The target is a Desulfosarcina protein containing a glycoside hydrolase family 13 N-terminal domain. Its site spans strands and loops, mixing aromatic and other nonpolar side chains with charged ones.

Target sequence: MKPMVWMAVAGCLLIAGCAAHDYRREGRAVTLILRKPDAHEVVLLTSLDRFSPRPAKNISGAWEVTLPATQPFRYFYRIDGVPFVPDCPLKEKDDFGSENCVFDPQL

The starting design is a 70-residue helical minibinder: QMSPKLRKLIKLLKRIAKEAKDPKVKKKLEERIKAYEKGEVDVEGAIYAAYKFLFENGMDEFAEEVADIQ

Backbone model:
């Protein structure tokens, strides 16, 4: 009973969490992608420009920002004014022990 | 040789730490203030680390004050 419920939860409920964050690299540029179709505003904050707000463009419920892909950078988002760190594959702790996502051009 | 922006951050964090009601929040703020007073600081990174921390702890108005430091 319990192992089967555990398996069903793992198999059936992956839709929302696993698809939220992605990126595509195109030469010297990377486009970060955040799938939040219910959001009204998504802003990217990155170490590339000392965390100046970068509004994301909504393309069919996916929020995109294109950045130079020439050096590593740390980033997180604001979604409707609320800070958000997606489940990205590479993370680094900040001064207060919270995480930022990391983009590394070597990956 | 502390930058003006770092002085503003430290002053604001001291006020927030004094008003914080959660002892864990107060302790973390005090530890960071002490570290920032002693060392070389990436001030923009420190501002946004403090911003996220305050927001995560339900101190939204203080978090916005930190994010607005010029």
């Amino acid at each position: 009973m319990k192992p089967m419920v555990w398996m069903a939860v793992a198999g059936c409920l992956l839709i929302a969490g696993c698809a939220a964050h992605d990126y595509r690299r195109e030469g010297r540029a990377v486009t970060l992608i955040l799938r939040k179709p219910d959001a009204h505003e998504v802003v990217l904050l990155t170490s590339l420009d000392r965390f100046s707000p970068r509004p994301a463009k909504n393309i069919s419920g996916a929020w995109e920002v294109t950045l130079p892909a020439t050096q590593p950078f740390r980033y997180f988002y604001r979604i409707d004014g609320v800070p958000f760190v997606p489940d990205c594959p590479l993370k680094e702790k900040d001064d207060f022990g919270s995480e930022n996502c990391v983009f590394d051009p070597q990956l | 040789q502390m930058s003006p922006k770092l002085r503003k951050l430290i002053k604001l964090l001291k006020r927030i730490a004094k008003e914080a009601k959660d002892p864990k929040v107060k302790k973390k703020l005090e530890e960071r203030i002490k570290a920032y007073e002693k060392g070389e600081v990436d001030v923009e990174g420190a501002i946004y680390a403090a911003y996220k921390f305050l927001f995560e702890n339900g101190m939204d108005e203080f978090a916005e004050e930190v994010a607005d430091i010029q």

All structures and binding effects here are computed, not measured. Binder helices 2 and 3 surround target F96, and helix 3 extends across target F76 and P83. Residues belong to the binder unless marked as the target's. Each variant is compared with the parent sequence, the best design so far, and mutations carry forward only where stated.

## Variant 1

Q: K28 and L29 touch target F96, E44 meets target R50, and Y51 lies against target F76, R78 and P83. What do K28→E, L29→D, E44→S and Y51→V do together?

A: The variant is predicted to bind worse. The binder shifts, E28 and D29 make no lasting contact, S44 grazes target R74, and V51 meets target F51 and F76. Acidic side chains probably suit target F96 poorly, though no mutation is isolated.

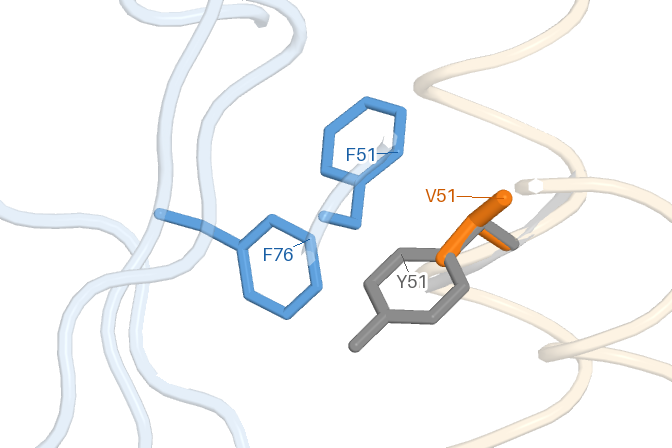
Y51→V near target F51 and F76, with the old binder overlaid on the new pose, the old side chain gray, the new orange and target residues blue. Throughout, dashed lines are the polar contacts of just the one model drawn; a bond that most other predictions lack is treated as absent in the text.

## Variant 2

Q: Y51 rests on target F76, R78 and P83. How does Y51→M fare?

A: It underperforms in silico. M51 touches target F51 instead, the binder moves, and K52 loses its salt bridge to target D94. A flexible chain apparently cannot replace tyrosine's broad ring.

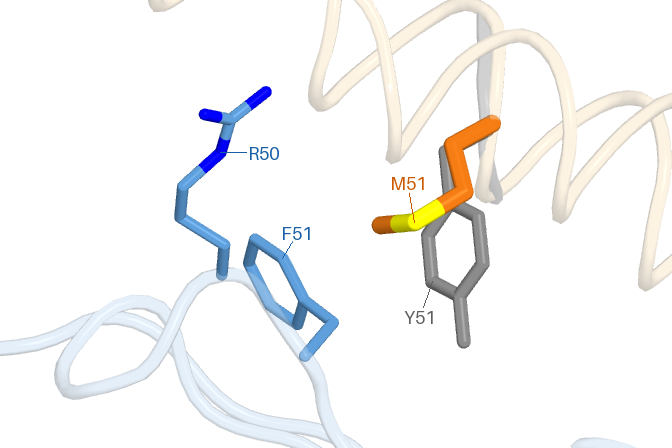
Y51→M near target R50 and F51, with the binders overlaid.

## Variant 3

Q: R32 and Y36 contact target D95 and F96, F55 covers target V82 and P83, and E56 hydrogen-bonds to target S98. What follows from R32→L, Y36→H, F55→I and E56→L?

A: Predicted binding falls sharply. The binder cannot be placed reliably, so its contacts are unknown. Removing the Y36 hydrogen bond to target D95 may contribute.

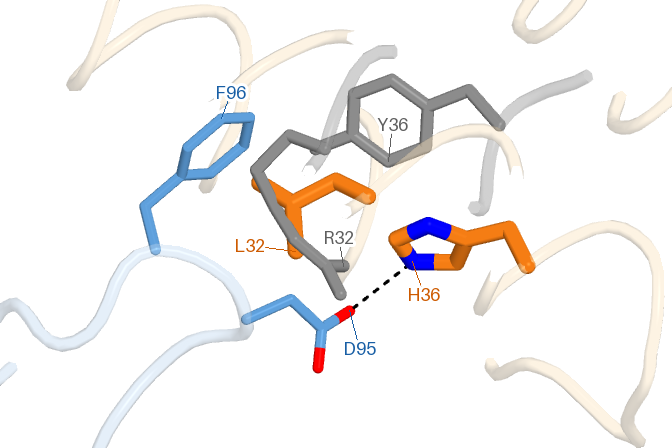
R32→L and Y36→H beside target D95 and F96.

## Variant 4

Q: Y48 contacts target L45, F51 and F76. What is the effect of Y48→A?

A: It is predicted to be harmless, and the parent sequence stays unchanged. Alanine still reaches target F51 and F76, suggesting that this ring is dispensable.

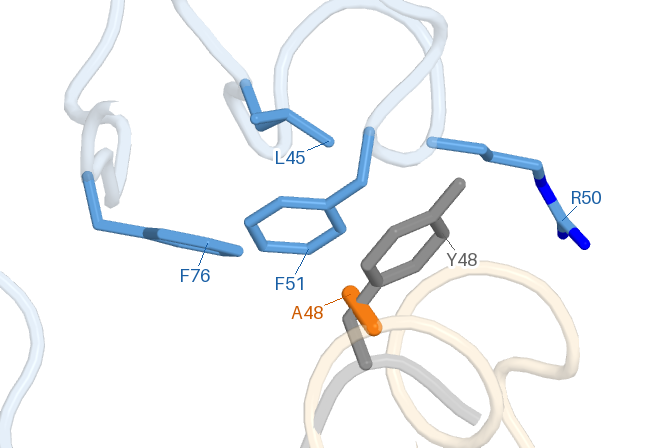
Y48→A among target L45, R50, F51 and F76.

## Variant 5

Q: A46 grazes target D95 and F96, F53 touches target F96, and E64 brushes target G81. K52 contacts target F76, D94, E99 and N100. What about A46→W, K52→R, F53→H and E64→Y?

A: The set comes out behind in the prediction. W46 hydrogen-bonds to target D95 and Y64 to the target G81 backbone, while H53 stays on target F96. R52 keeps lysine's hydrogen bonds but lacks its salt bridge to target D94. That loss, or the more polar ring at 53, may outweigh the new bonds.

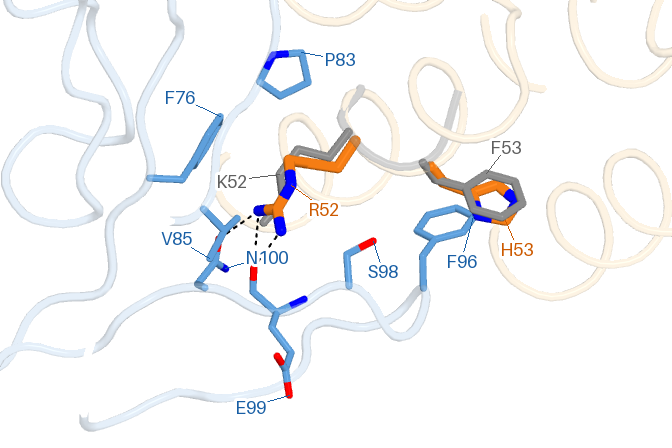
K52→R and F53→H with target F76, P83, V85, F96, S98, E99 and N100.

## Variant 6

Q: E56 hydrogen-bonds to target S98. What does E56→F do?

A: It is predicted to boost binding and joins the parent sequence. F56 settles against target P83, and E44 gains a salt bridge to target R50. Aromatic rings pair well with proline, which is plausibly worth more than the former hydrogen bond.

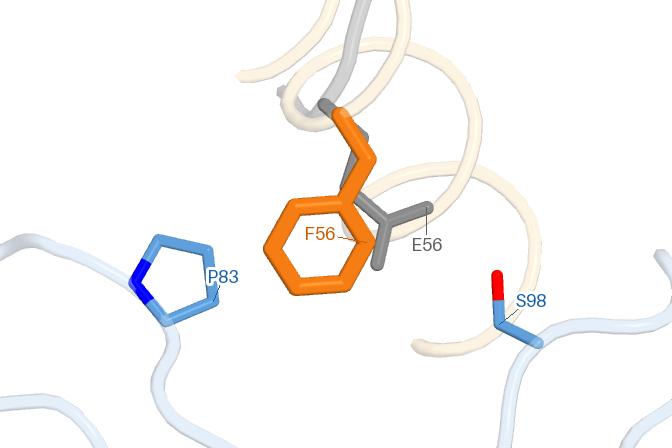
E56→F beside target P83 and S98.

## Variant 7

Q: Y51 now hydrogen-bonds to the target G81 backbone and touches target P83. How does Y51→M fare alongside F56?

A: It is again predicted to be harmful. M51 meets target F51, and F55 leaves target V82. Methionine has neither ring nor hydroxyl, which likely explains the lost tyrosine contacts.

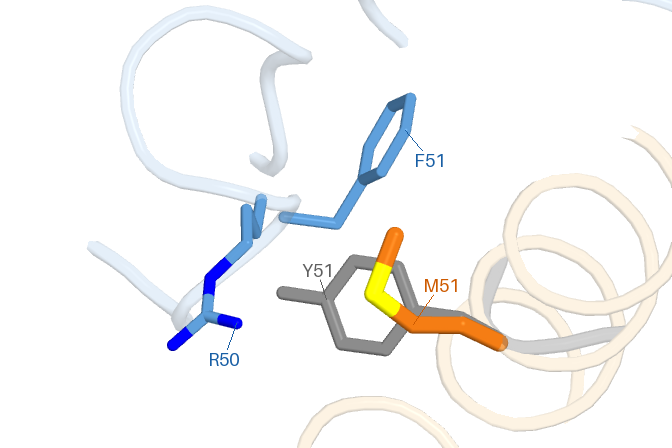
Y51→M by target R50 and F51, with the binders superimposed.

## Variant 8

Q: L13 grazes target F96, and A50 sits against it. K52 contacts target F76, D94 and N100, while F55 covers target V82 and P83. What comes of L13→G, A50→D, K52→E and F55→W?

A: The variant underperforms badly in silico, and no dependable placement emerges. Possible causes include repulsion between E52 and target D94, a charge against target F96, and glycine loosening helix 1.

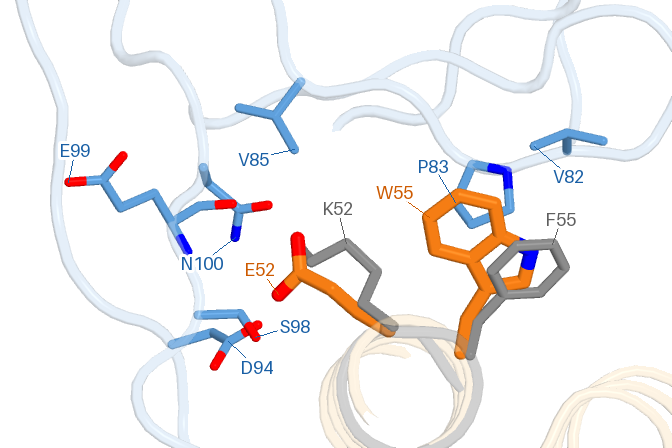
K52→E and F55→W, overlaid on the earlier pose, near target V82, P83, D94 and N100.

## Variant 9

Q: Y36 contacts target D95 and F96, Y48 meets target L45, F51 and F76, and both Y51 and F56 touch target P83. What do Y36→L, Y48→F, Y51→L and F56→Y yield?

A: They are predicted to diminish binding. In a shifted pose, L36 disengages and L51 moves to target R50. F48 meets target S47, F51 and R74, and Y56 meets target F76, P83 and S98. Losing the tyrosines at 36 and 51 is a plausible cause, though the effects cannot be separated.

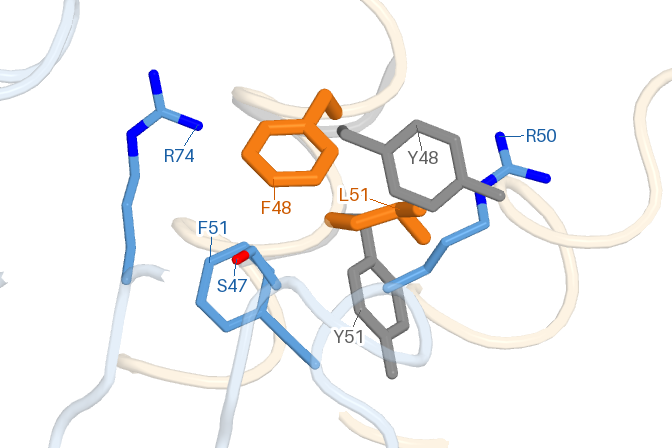
Y48→F and Y51→L near target S47, R50, F51 and R74, with the binders overlaid.

## Variant 10

Q: Y51 engages target G81 and P83. What happens with Y51→H?

A: The variant is predicted to bind far worse. H51 only skims target R78 and P83, and salt bridges from D42, E44 and E64 to target R74, R50 and R78, respectively, vanish. A smaller, more polar ring seems insufficient here.

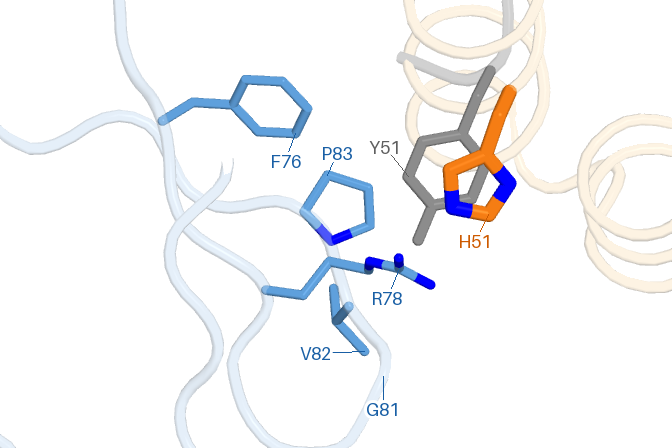
Y51→H among target F76, R78, G81, V82 and P83.

## Variant 11

Q: L29, in helix 2, leans on target F96. What does L29→Y do?

A: It comes out far behind in the prediction. Y29 still touches target F96, but E44 and E64 lose their salt bridges to target R50 and R78. The local contact does not explain the drop; extra bulk may disturb how the helices fit together.

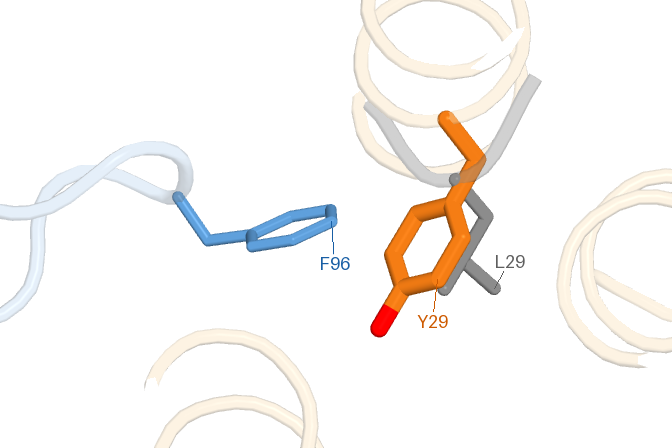
L29→Y beside target F96.

## Variant 12

Q: With Y51 contacting target G81 and P83, how does Y51→V fare alone?

A: Predicted binding is worse. V51 meets target F51 as the binder repositions, separating Y36 from target F96 and breaking the D42 salt bridge to target R74. Valine is probably too short to reach tyrosine's partners.

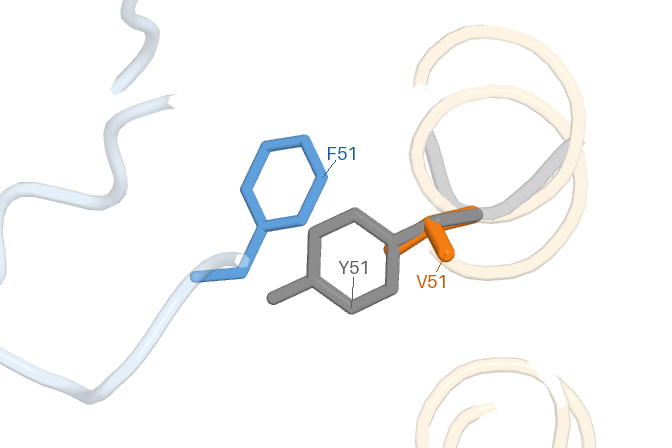
Y51→V near target F51, with the binders superimposed.

## Variant 13

Q: L13, in helix 1, only brushes target F96. What is the result of L13→E?

A: The mutation is predicted to be harmful. E13 has no persistent target contact, the pose changes, and Y36 leaves target D95 and F96. Leucine may support the binder's core, where a charge would fit poorly.

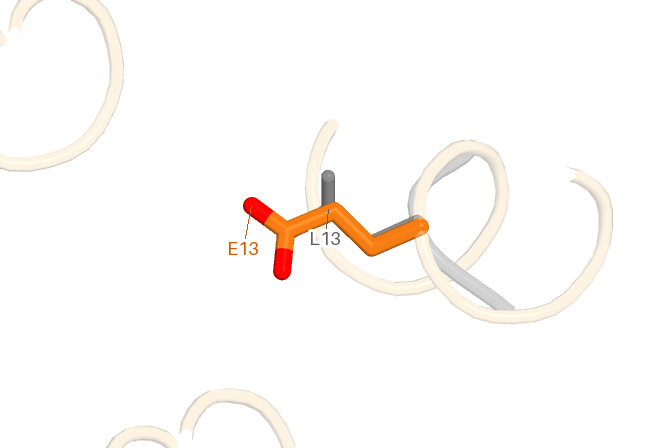
L13→E with the binders overlaid and no target residue close enough to draw.

## Variant 14

Q: E44, in helix 3, lies against target R50 and forms a salt bridge with it. What about E44→D?

A: It outperforms the parent sequence in silico and is kept. D44 still touches target R50, though without a salt bridge in this model, so the contacts do not explain the gain. Aspartate may suit the start of the helix.

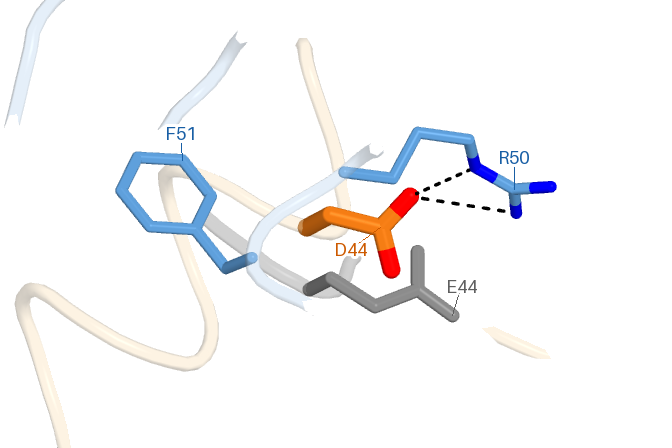
E44→D beside target R50 and F51.

## Variant 15

Q: L9 and L12 in helix 1 and G39 in a loop make no regular target contact, while Y48 touches target L45, F51 and F76. What do L9→F, L12→A, G39→A and Y48→A do?

A: Together they are predicted to be helpful, and all are kept. F9, A12 and A39 remain off the interface, and A48 retains target F51 and F76. The contacts offer no explanation. Since Y48→A alone is neutral in an earlier parent sequence, changes within the binder's fold may contribute.

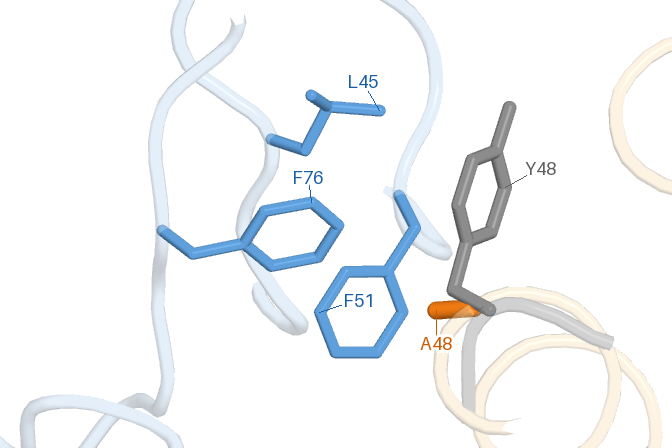
Y48→A with target L45, F51 and F76.

## Variant 16

Q: Y36 contacts target D95 and F96, Y51 meets target F76, R78 and P83, F53 touches target F96, and F55 covers target V82 and P83. What follows from Y36→L, Y51→N, F53→L and F55→N?

A: The variant is predicted to bind much worse, and its position on the target is uncertain. Removing these rings together probably strips away much of the nonpolar interface.

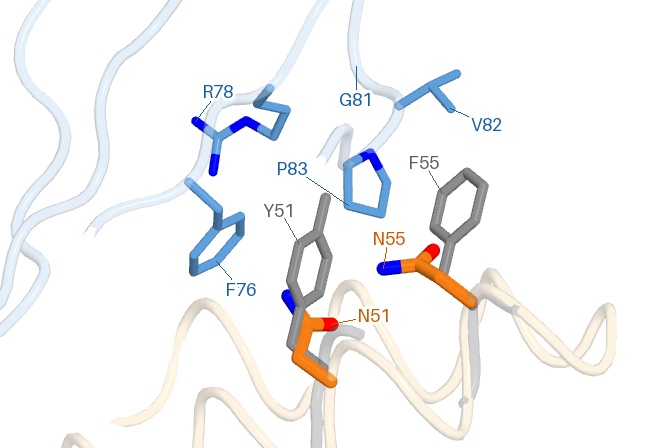
F55→N and Y51→N, overlaid on the earlier pose, near target F76, R78, G81, V82 and P83.

## What the target wants

The best design is variant 15, which carries L9→F, L12→A, G39→A, E44→D, Y48→A and E56→F. It is predicted to bind far better than the starting design, with a confidently modelled interface.

Final sequence: QMSPKLRKFIKALKRIAKEAKDPKVKKKLEERIKAYEKAEVDVDGAIAAAYKFLFFNGMDEFAEEVADIQ

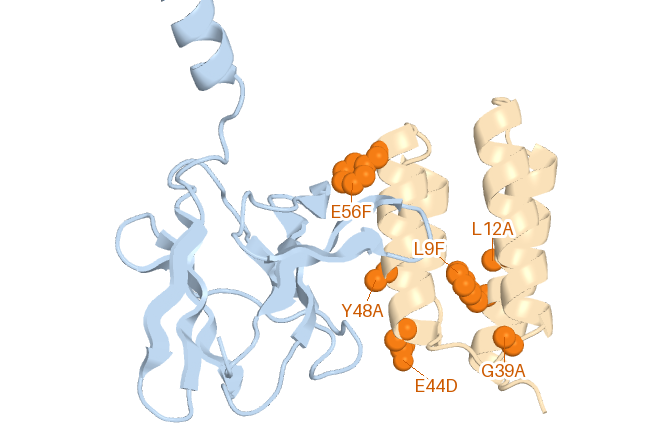
The final complex, with the target pale blue, the binder pale orange and side chains that differ from the start as orange spheres.

The predictions favor aromatic side chains around target P83: Y51, F55 and F56. Single mutations support tyrosine over methionine, valine or histidine at 51, and phenylalanine over glutamate at 56. Target F96 is enclosed by K28, L29, R32, Y36, A49, A50 and F53, with leucine strongly preferred to tyrosine at 29. Alanine suffices at 48.

The favored design also matches the target's polar groups, pairing K52 with target D94, N100 and the E99 backbone, Y36 with target D95, D42 with target R74, and D44 with target R50. The evidence for K52, Y36 and F55 comes only from contacts and combined mutations. The predictions argue against replacing Y51, putting tyrosine at 29 or glutamate at 13, and, less certainly, placing acidic side chains against target D94 or F96.